How does an antibody grip a patch where oily and aromatic side chains mingle with acids, amides and backbone groups? Covering the nonpolar parts is favorable, but any polar group buried along the way needs a partner to replace the water it loses. That is the problem posed by this site on the bacterial small ribosomal subunit protein bS18. All structures and binding effects here come from computation, and none has been measured in a laboratory.

The target sequence is: MRRKMMRRPRRIIRIKDCPYCKNLIEPDYKEVDNLKHYISERGKILPKSLSGICQKHQLRLTKSIKQARYLALLPFLVRPS

The starting antibody Fv is: VH: QVQLVQSGAEVKKPGSSVKVSCKASGGDVNRSFISWVRQAPGQGLEWMGWIRDYYDRSNYAQKFQGRVIITADESSNTAYMELNSLKSEDTAVYYCAKQKYDFFYNPSGHVTHYLDIWGQGTMVTVSS VL: DIVLTQTPLSLPVSLGDQASISCRSSQSVEDSDGYSNLHWYLQKPGQSPKLLIYKVSERASGVPDRFSGSGSGTDFTLKISRVEAEDLGVYFCSQELARNRFTFGAGTKLELK

Predicted starting complex, target first:
């Protein structure tokens, strides 16, 4: 039951507790599974009001997602023999 | 992908210090949590501490507080663990390990860490 | 710190046996979202430890499905449905709940009879 917190209302009160700041972590383009958490089903980056990410980390997250997509497209389009 | 290569075995006298190196390739030490874990002969694993170099933060297990210093050098992509005032009980294999973390869950702020990539280990023998 | 107690400390088996290893924590390892931060490592003879299972039941990359983890709260179990020679070694449970601070169980040695 607790595992069904997806699709919560967009007004999440905890937006001030940035998980990157709190945990001493940074967005990393190589950690694609962690980045997917902040991308909608249609591929759009979630706004910080939904994710709770501070302004600084929102900018870094956006950059990392763009880098990951660019590099993933290149490796997937050029298949290893 | 990421590899951690540690410095060679060392033999030390009681009361001296040892500094073990852990060089990364395929990843950045500065951008990682690097933990140090030791294992005495025939014994289990004992976590010593970690460094989060990007934030200039470290965290040490209470048992080692005051004797261990964990550092990193971004230019050489190398982490170091220095253990001072060595005793015979400090005879062990010392491992560095890169942490991986997972926070697929909501922004409650929880982050799960586990030790993903391990170095090959460095035997440190303390004998008189 | 959270203490992890493993039983048994030594587990003699024949190849093909089912094996079961227990890990008990001195206090809950659940986070605020209800997920348990309990992991398993395997150290084969002469090797570094390797991640086997994370977050109770998630197999690390390349880990065969004969390994399964379960449990909640303070009681956790690792099972091997059919032991193979490559499975021999020492199994450690681990947790890191409070401020990314790791503790390990004492280990369970899986060995041939």
């Amino acid at each position: 039951m607790r595992r069904k917190m997806m699709r919560r209302p967009r007004r999440i009160i905890r937006i001030k507790d940035c998980p990157y700041c709190k945990n001493l972590i940074e967005p990393d383009y190589k950690e694609v599974d962690n980045l997917k958490h902040y991308i909608s089903e249609r591929g759009k980056i979630l706004p910080k009001s939904l994710s709770g990410i501070c302004q600084k980390h929102q900018l870094r997250l956006t950059k990392s997602i763009k880098q990951a997509r660019y590099l993933a497209l290149l490796p997937f389009l050029v298949r290893p023999s | 992908q990421v590899q951690l290569v540690q410095s060679g075995a060392e033999v030390k006298k009681p009361g001296s210090s040892v500094k073990v190196s852990c060089k990364a390739s395929g990843g950045d030490v500065n951008r990682s949590f690097i933990s140090w874990v030791r294992q005495a002969p025939g014994q289990g694993l004992e976590w010593m501490g970690w460094i989060r170099d990007y934030y200039d933060r470290s965290n040490y297990a209470q048992k080692f507080q005051g004797r261990v210093i964990i550092t990193a050098d971004e230019s050489s992509n190398t982490a170091y663990m220095e253990l001072n005032s060595l005793k015979s009980e400090d005879t062990a294999v010392y491992y560095c390990a890169k942490q991986k973390y997972d926070f697929f869950y909501n922004p409650s702020g929880h982050v799960t860490h586990y030790l993903d990539i391990w170095g090959q280990g460095t035997m440190v023998t303390v004998s008189s | 710190d959270i203490v992890l107690t493993q039983t048994p400390l030594s587990l003699p088996v024949s190849l093909g046996d089912q094996a079961s290893i227990s890990c008990r924590s001195s206090q809950s390892v659940e986070d605020s979202d209800g997920y348990s931060n309990l992991h398993w490592y395997l150290q084969k003879p002469g090797q570094s430890p390797k991640l086997l299972i994370y977050k109770v039941s998630e197999r690390a990359s390349g880990v065969p499905d004969r390994f399964s983890g379960s449990g909640s709260g303070t009681d956790f179990t690792l099972k091997i449905s059919r032991v193979e020679a490559e499975d021999l070694g020492v199994y450690f449970c681990s947790q890191e709940l409070a401020r990314n601070r790791f503790t390990f169980g004492a280990g369970t040695k899986l060995e041939l009879k």

HC and LC mark the antibody's heavy and light chains, each numbered sequentially, and residues without either label belong to the target. Each step alters the incumbent, the best design so far, and is judged against it.

Problem. HC Phe103, in CDR-H3, rests against Tyr20, Ile25 and Tyr38. What does HC F103N do?

Solution. Predicted binding is about the same, so the incumbent stays. The asparagine hydrogen-bonds to Tyr20 and Tyr38, touches Ile25, and makes a backbone hydrogen bond to Asn34. These polar contacts may compensate for the lost ring.

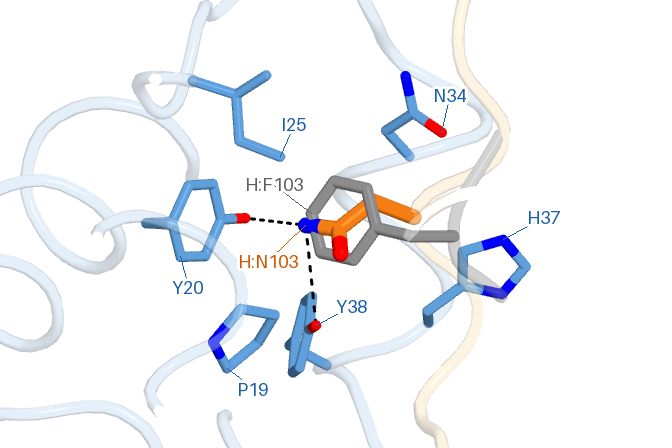
HC F103N near Tyr20, Ile25, Asn34 and Tyr38, with the old side chain in gray, the new one in orange and target residues in blue. Only one of the repeated predictions is pictured each time, with dashes for its possible hydrogen bonds; the text follows the consensus of the predictions, so the two can differ.

Problem. In CDR-H1, HC Phe33 lies against Leu24 and Ile25. How does HC F33D fare?

Solution. It is a poorer predicted binder and is dropped. No reliable bound arrangement emerges. A carboxylate is costly to strip of water, and these hydrocarbon side chains probably offer it nothing in return.

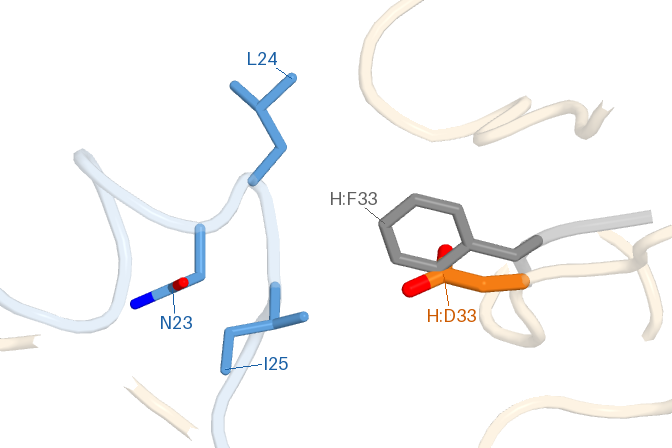
HC F33D beside Asn23, Leu24 and Ile25.

Problem. LC Asp33, in CDR-L1, only grazes Arg3. What follows from LC D33A?

Solution. Predicted binding hardly changes, and the aspartate is retained. The alanine has no consistent target contact, which suggests that the glancing encounter of opposite charges contributes little.

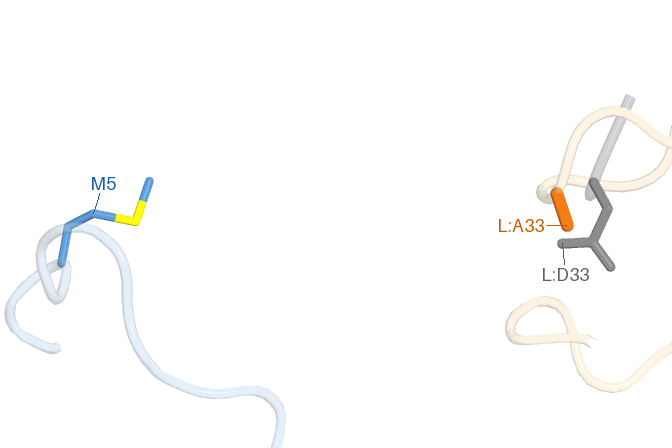
LC D33A with target Met5.

Problem. HC F33L puts a branched aliphatic group in place of the ring that meets Leu24 and Ile25. What is the effect?

Solution. The substitution is predicted to weaken binding and is set aside. The complex cannot be modelled with confidence. Since leucine is also nonpolar, the size or flat shape of phenylalanine seems to matter as well.

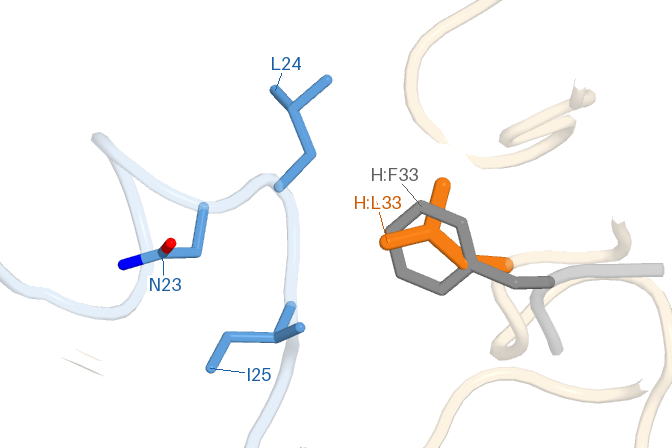
HC F33L beside Asn23, Leu24 and Ile25.

Problem. HC Arg57, in CDR-H2, leans against Leu24. How does HC R57W compare?

Solution. It is expected to be a much weaker binder, so the arginine stays. No dependable placement is found for the variant. Perhaps a flexible arginine can lie along Leu24 with its charge in water, where a broad, rigid indole does not fit.

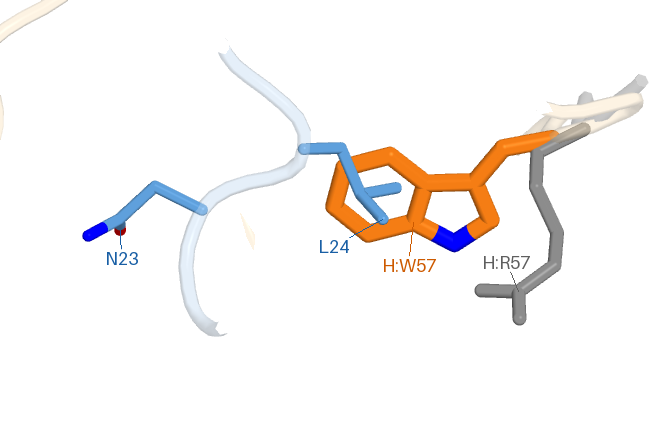
HC R57W superimposed on the earlier design's pose, near Asn23 and Leu24.

Problem. HC Val29, in CDR-H1, makes no lasting contact with the target. What happens with HC V29I?

Solution. This is predicted to boost binding, and it becomes the incumbent. The isoleucine makes no lasting contact either, but the antibody repositions: HC Arg31 forms a salt bridge with Asp28 and HC Phe103 reaches His37, while HC Arg52 loses its packing against Leu24. The extra carbon may act indirectly by adjusting the loop.

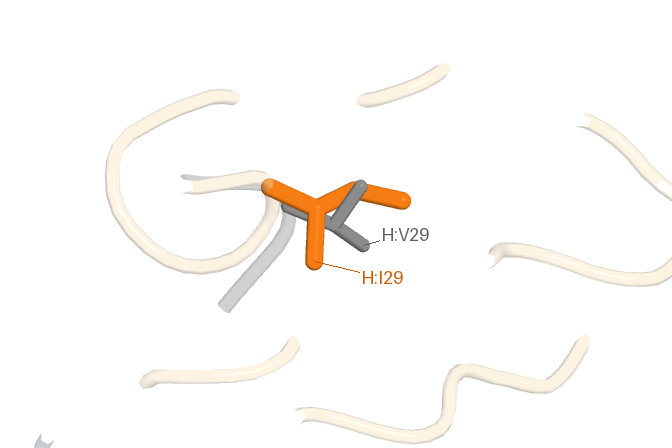
HC V29I, with the old binder superimposed on the new pose and no target residue near enough to draw.

Problem. HC Tyr55, in CDR-H2, contacts Leu24 and Glu26 and hydrogen-bonds to Glu26 and the Ile25 backbone. What does HC Y55K do?

Solution. It is predicted to diminish binding sharply and is discarded. The variant has no trustworthy docked position. Lysine could in principle pair with Glu26, but it probably cannot reproduce tyrosine's combination of a flat surface and a firmly placed hydroxyl.

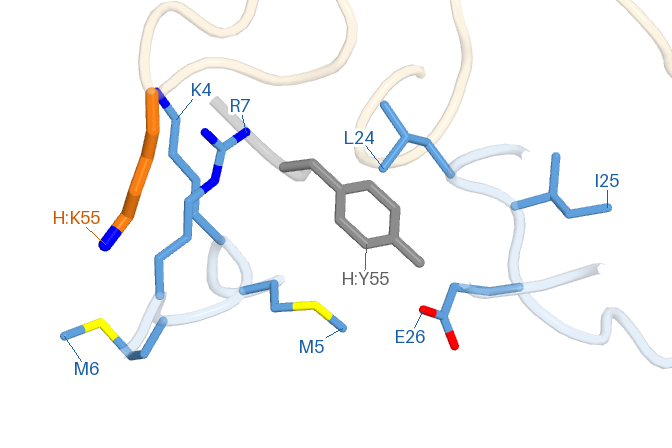
HC Y55K superimposed on the earlier design's pose, with Leu24, Ile25, Glu26 and the stretch from Lys4 to Arg7.

Problem. HC Asn30, in CDR-H1, has no regular target partner, while HC Val111, in CDR-H3, sits against Asn23 and Ile25. How does HC N30L/V111S fare?

Solution. The pair gives a poorer predicted binder and is not kept. The leucine finds no partner, and the serine hydrogen-bonds to Asn23 but no longer covers Ile25. The antibody moves, bringing HC Tyr55 against Ile13 while breaking the HC Arg31 salt bridge and the packing of HC Phe103 against Asn34. These losses may outweigh the gains, though neither substitution can be blamed alone.

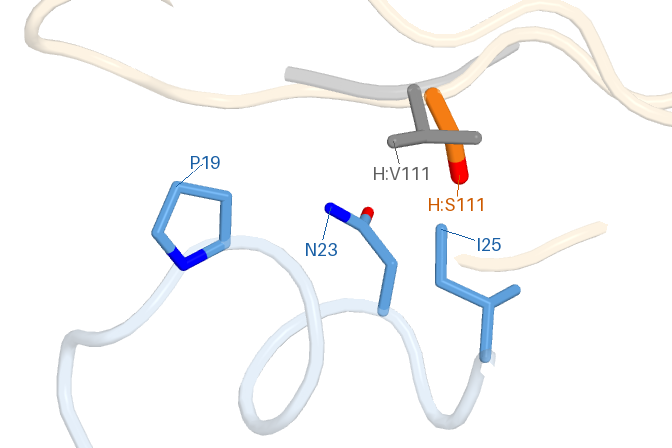
HC V111S near Pro19, Asn23 and Ile25.

Problem. HC Y55Q places a neutral amide where tyrosine engages Leu24, Ile25 and Glu26. What results?

Solution. A far weaker binder is expected, and the tyrosine remains. The modelling settles on no convincing complex. Glutamine can form hydrogen bonds, so the ring's packing or the reach of its hydroxyl is probably what is missing.

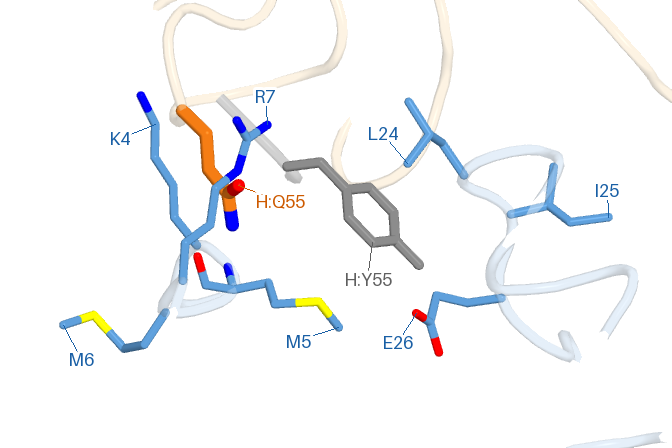
HC Y55Q superimposed on the earlier design's pose, with Leu24, Ile25, Glu26 and the stretch from Lys4 to Arg7.

Problem. In the incumbent, HC Phe33 contacts Leu24. What comes of enlarging its ring system with HC F33W?

Solution. Binding is predicted to weaken, so phenylalanine is retained. Tryptophan touches Leu24 and Ile25 and hydrogen-bonds to the Leu24 backbone, but the antibody is displaced and the salt bridge from HC Arg31 to Asp28 disappears. The extra bulk may buy local contacts at the expense of the wider fit.

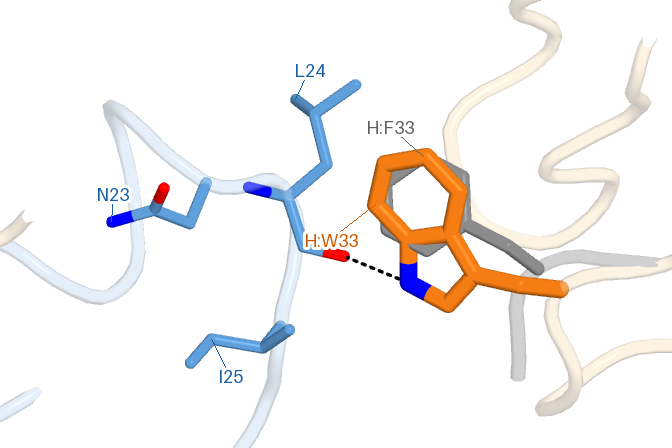
HC F33W beside Asn23, Leu24 and Ile25.

Problem. LC Glu58, in CDR-L2, has no persistent contact with the target. What does shortening it with LC E58D do?

Solution. The variant is a better predicted binder and takes over as incumbent. The aspartate has no persistent contact either, and HC Phe103 loses its packing against Pro19 and its backbone hydrogen bonds to Asn34 and His37. The contacts do not explain this gain.

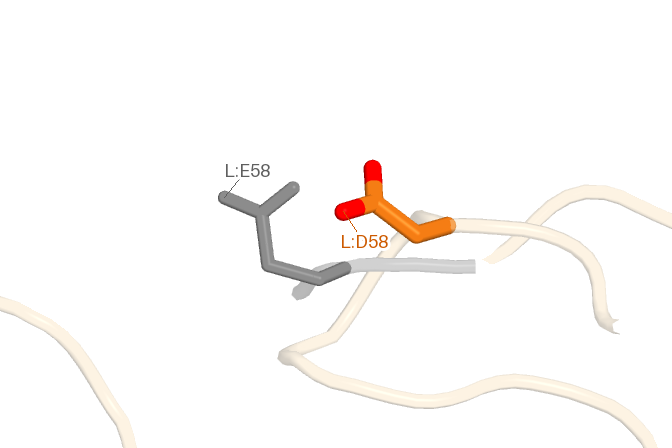
LC E58D, with no target residue near enough to draw.

Problem. HC Asp102, in CDR-H3, just brushes Asn34. How does HC D102S compare?

Solution. It is predicted to strengthen binding and is carried forward. Serine also only brushes Asn34, but HC Phe103 regains its backbone hydrogen bond to that residue and HC Phe104 forms one to His37. A small, uncharged side chain may let the neighboring backbone settle against this target helix.

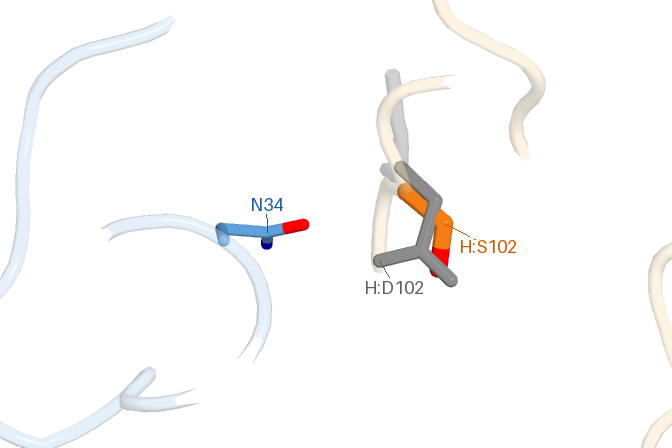
HC D102S near Asn34, with the old binder superimposed on the new pose.

Problem. HC Tyr54, in CDR-H2, lies against Arg8 and Glu26, and HC Ser102 skims Asn34. What is the effect of HC Y54T/S102I?

Solution. The result is expected to be a weaker binder, and the incumbent stands. Threonine loses hold of the target, while isoleucine still only skims Asn34. In the altered pose, HC Phe103 meets Pro19 and HC Val111 meets Ile25, but the backbone bond from HC Phe104 to His37 breaks. Either the missing ring or the added bulk in CDR-H3 could be responsible.

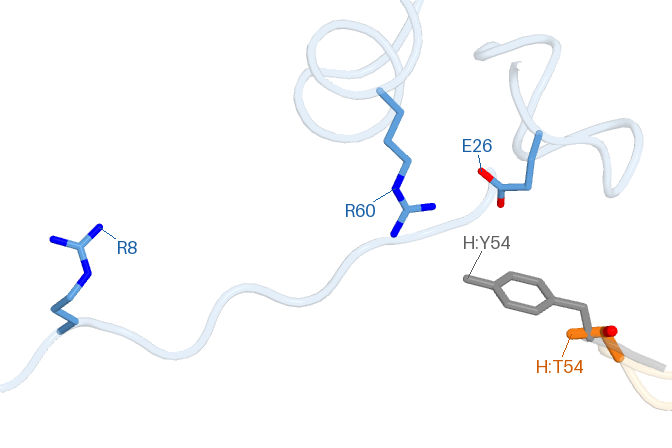
HC Y54T near Arg8, Glu26 and Arg60.

Problem. LC Asn100, in CDR-L3, makes no stable target contact. What follows from lengthening it with LC N100Q?

Solution. Predicted binding is essentially unchanged, so the substitution is not adopted. Glutamine reaches the edge of Asn23, apparently too lightly to matter.

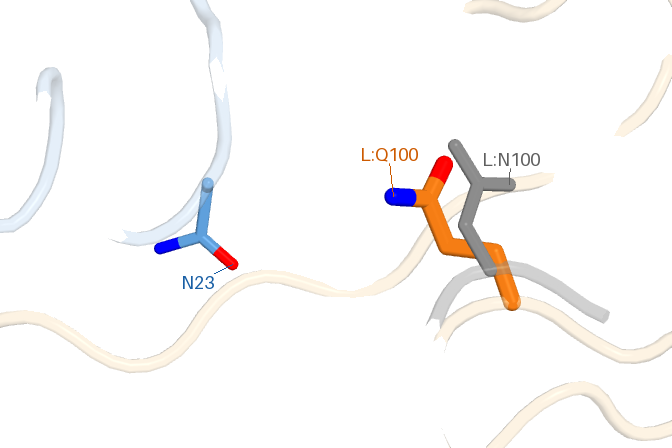
LC N100Q near Asn23.

Problem. HC Ser108, in CDR-H3, has a faint contact with Pro19. How does HC S108G fare?

Solution. The two designs are predicted to bind about equally, and the serine stays. The antibody shifts and glycine keeps no regular contact, suggesting that this side chain bears little of the load.

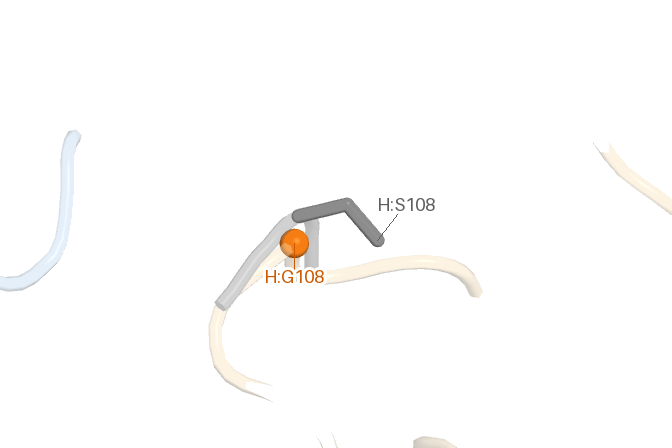
HC S108G, with no target residue near enough to draw.

Problem. HC Y55D puts a short acid in place of the tyrosine that meets Leu24, Ile25 and Glu26. What happens?

Solution. It is predicted to diminish binding and is left behind. Aspartate has no sustained target contact. As the antibody resettles, HC Tyr54 hydrogen-bonds to Arg60, HC Tyr101 rests against Glu26 and the HC Gly109 backbone bonds to Asn23, while HC Phe104 loses its bond to His37. As with lysine and glutamine, the absent phenol ring is the likely cost, and repulsion from Glu26 may add to it.

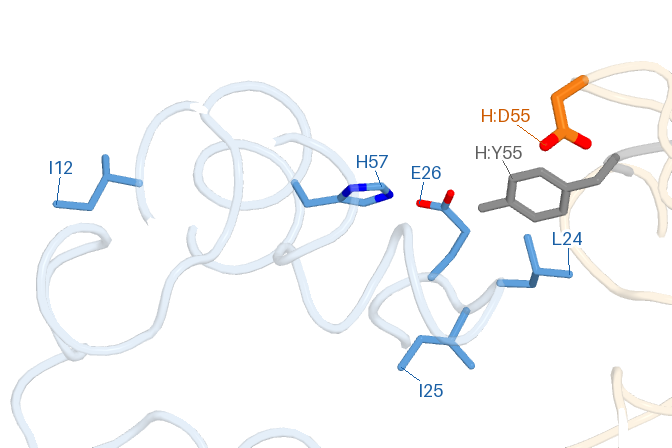
HC Y55D with Ile12, Leu24, Ile25, Glu26 and His57.

Problem. HC Arg52, in CDR-H2, hydrogen-bonds to the Leu24 backbone, and HC Gly109, in CDR-H3, lightly touches Pro19, Asn23, His37 and Tyr38. What does HC R52N/G109N do?

Solution. This variant is expected to be a stronger binder and becomes the incumbent. HC Asn52 preserves the bond to Leu24, while HC Asn109 nestles against Pro19 and hydrogen-bonds to Tyr38 and the Ser51 backbone. The pose adjusts, bringing HC Phe103 onto Pro19, HC Val111 onto Ile25 and the HC Ser108 backbone into a bond with His37. An amide filling the space beside the former glycine is a plausible cause, but neither substitution is tested alone.

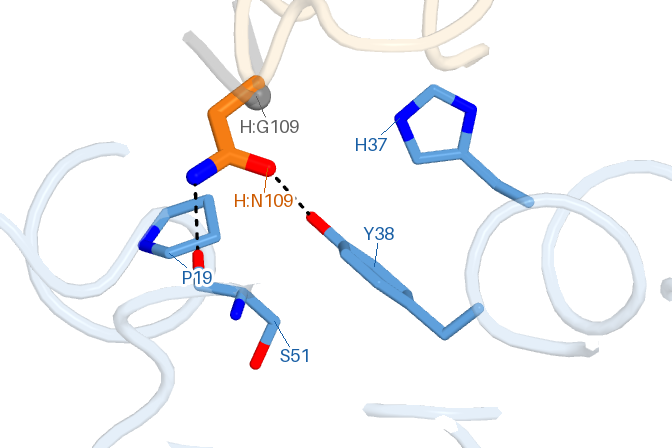
HC G109N among Pro19, His37, Tyr38 and Ser51.

Problem. HC Phe103 now contacts Pro19, Tyr20, Asn34, His37 and Tyr38, and its backbone hydrogen-bonds to Asn34. How does HC F103S compare?

Solution. It is a far poorer predicted binder, so the incumbent holds. Serine touches only His37. The antibody moves and HC Tyr105 meets His37, but HC Phe104 and HC Ser108 lose their bonds to His37, and HC Asn109 loses its bond to Tyr38. Serine is probably too short either to fill this space like phenylalanine or to bond to the target tyrosines as asparagine does in the starting design.

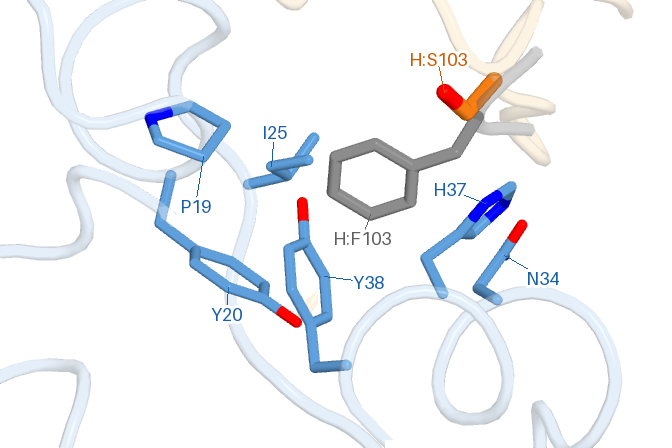
HC F103S with Pro19, Tyr20, Ile25, Asn34, His37 and Tyr38.

The best design overall carries HC V29I/R52N/D102S/G109N and LC E58D. It is a far better predicted binder than the starting antibody, and its interface is modelled with confidence.

Its sequence is: VH: QVQLVQSGAEVKKPGSSVKVSCKASGGDINRSFISWVRQAPGQGLEWMGWINDYYDRSNYAQKFQGRVIITADESSNTAYMELNSLKSEDTAVYYCAKQKYSFFYNPSNHVTHYLDIWGQGTMVTVSS VL: DIVLTQTPLSLPVSLGDQASISCRSSQSVEDSDGYSNLHWYLQKPGQSPKLLIYKVSDRASGVPDRFSGSGSGTDFTLKISRVEAEDLGVYFCSQELARNRFTFGAGTKLELK

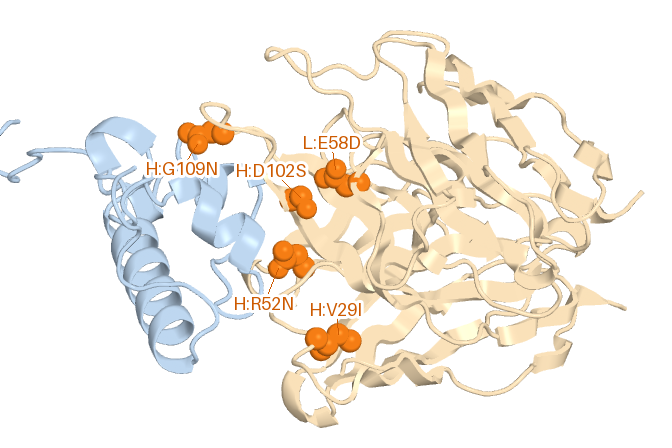
The whole final complex, with the target in pale blue, the binder in pale orange and the side chains that differ from the start as orange spheres.

Against this target, the predictions favor a heavy-chain grip on two neighboring surfaces. On the loop from Leu24 to Glu26, they favor phenylalanine at HC 33, tyrosine at HC 55 for both packing and hydrogen bonding, and arginine over tryptophan at HC 57. HC Asn52 and HC Tyr101 bond to this loop's backbone, HC Tyr54 and HC Val111 supply further packing, and HC Lys100 forms a salt bridge with nearby Glu31.

On the helical surface around Pro19, Tyr20, Asn34, His37 and Tyr38, the predictions favor a side chain at HC 103 that reaches the tyrosines: phenylalanine, or asparagine in the starting context. Serine is preferred to aspartate at HC 102, and asparagine at HC 109 is favored together with asparagine at HC 52. HC Asn106 and the backbones of HC Phe104 and HC Ser108 hydrogen-bond to His37. Away from direct contact, HC Ile29 and LC Asp58 are also preferred.

The predictions argue against an acid, a smaller aliphatic group or a larger ring at HC 33, against giving up the ring at HC 55, and against shrinking HC 103 to serine. They also caution against judging a substitution by its own new contacts, since those can come at the price of the fit elsewhere.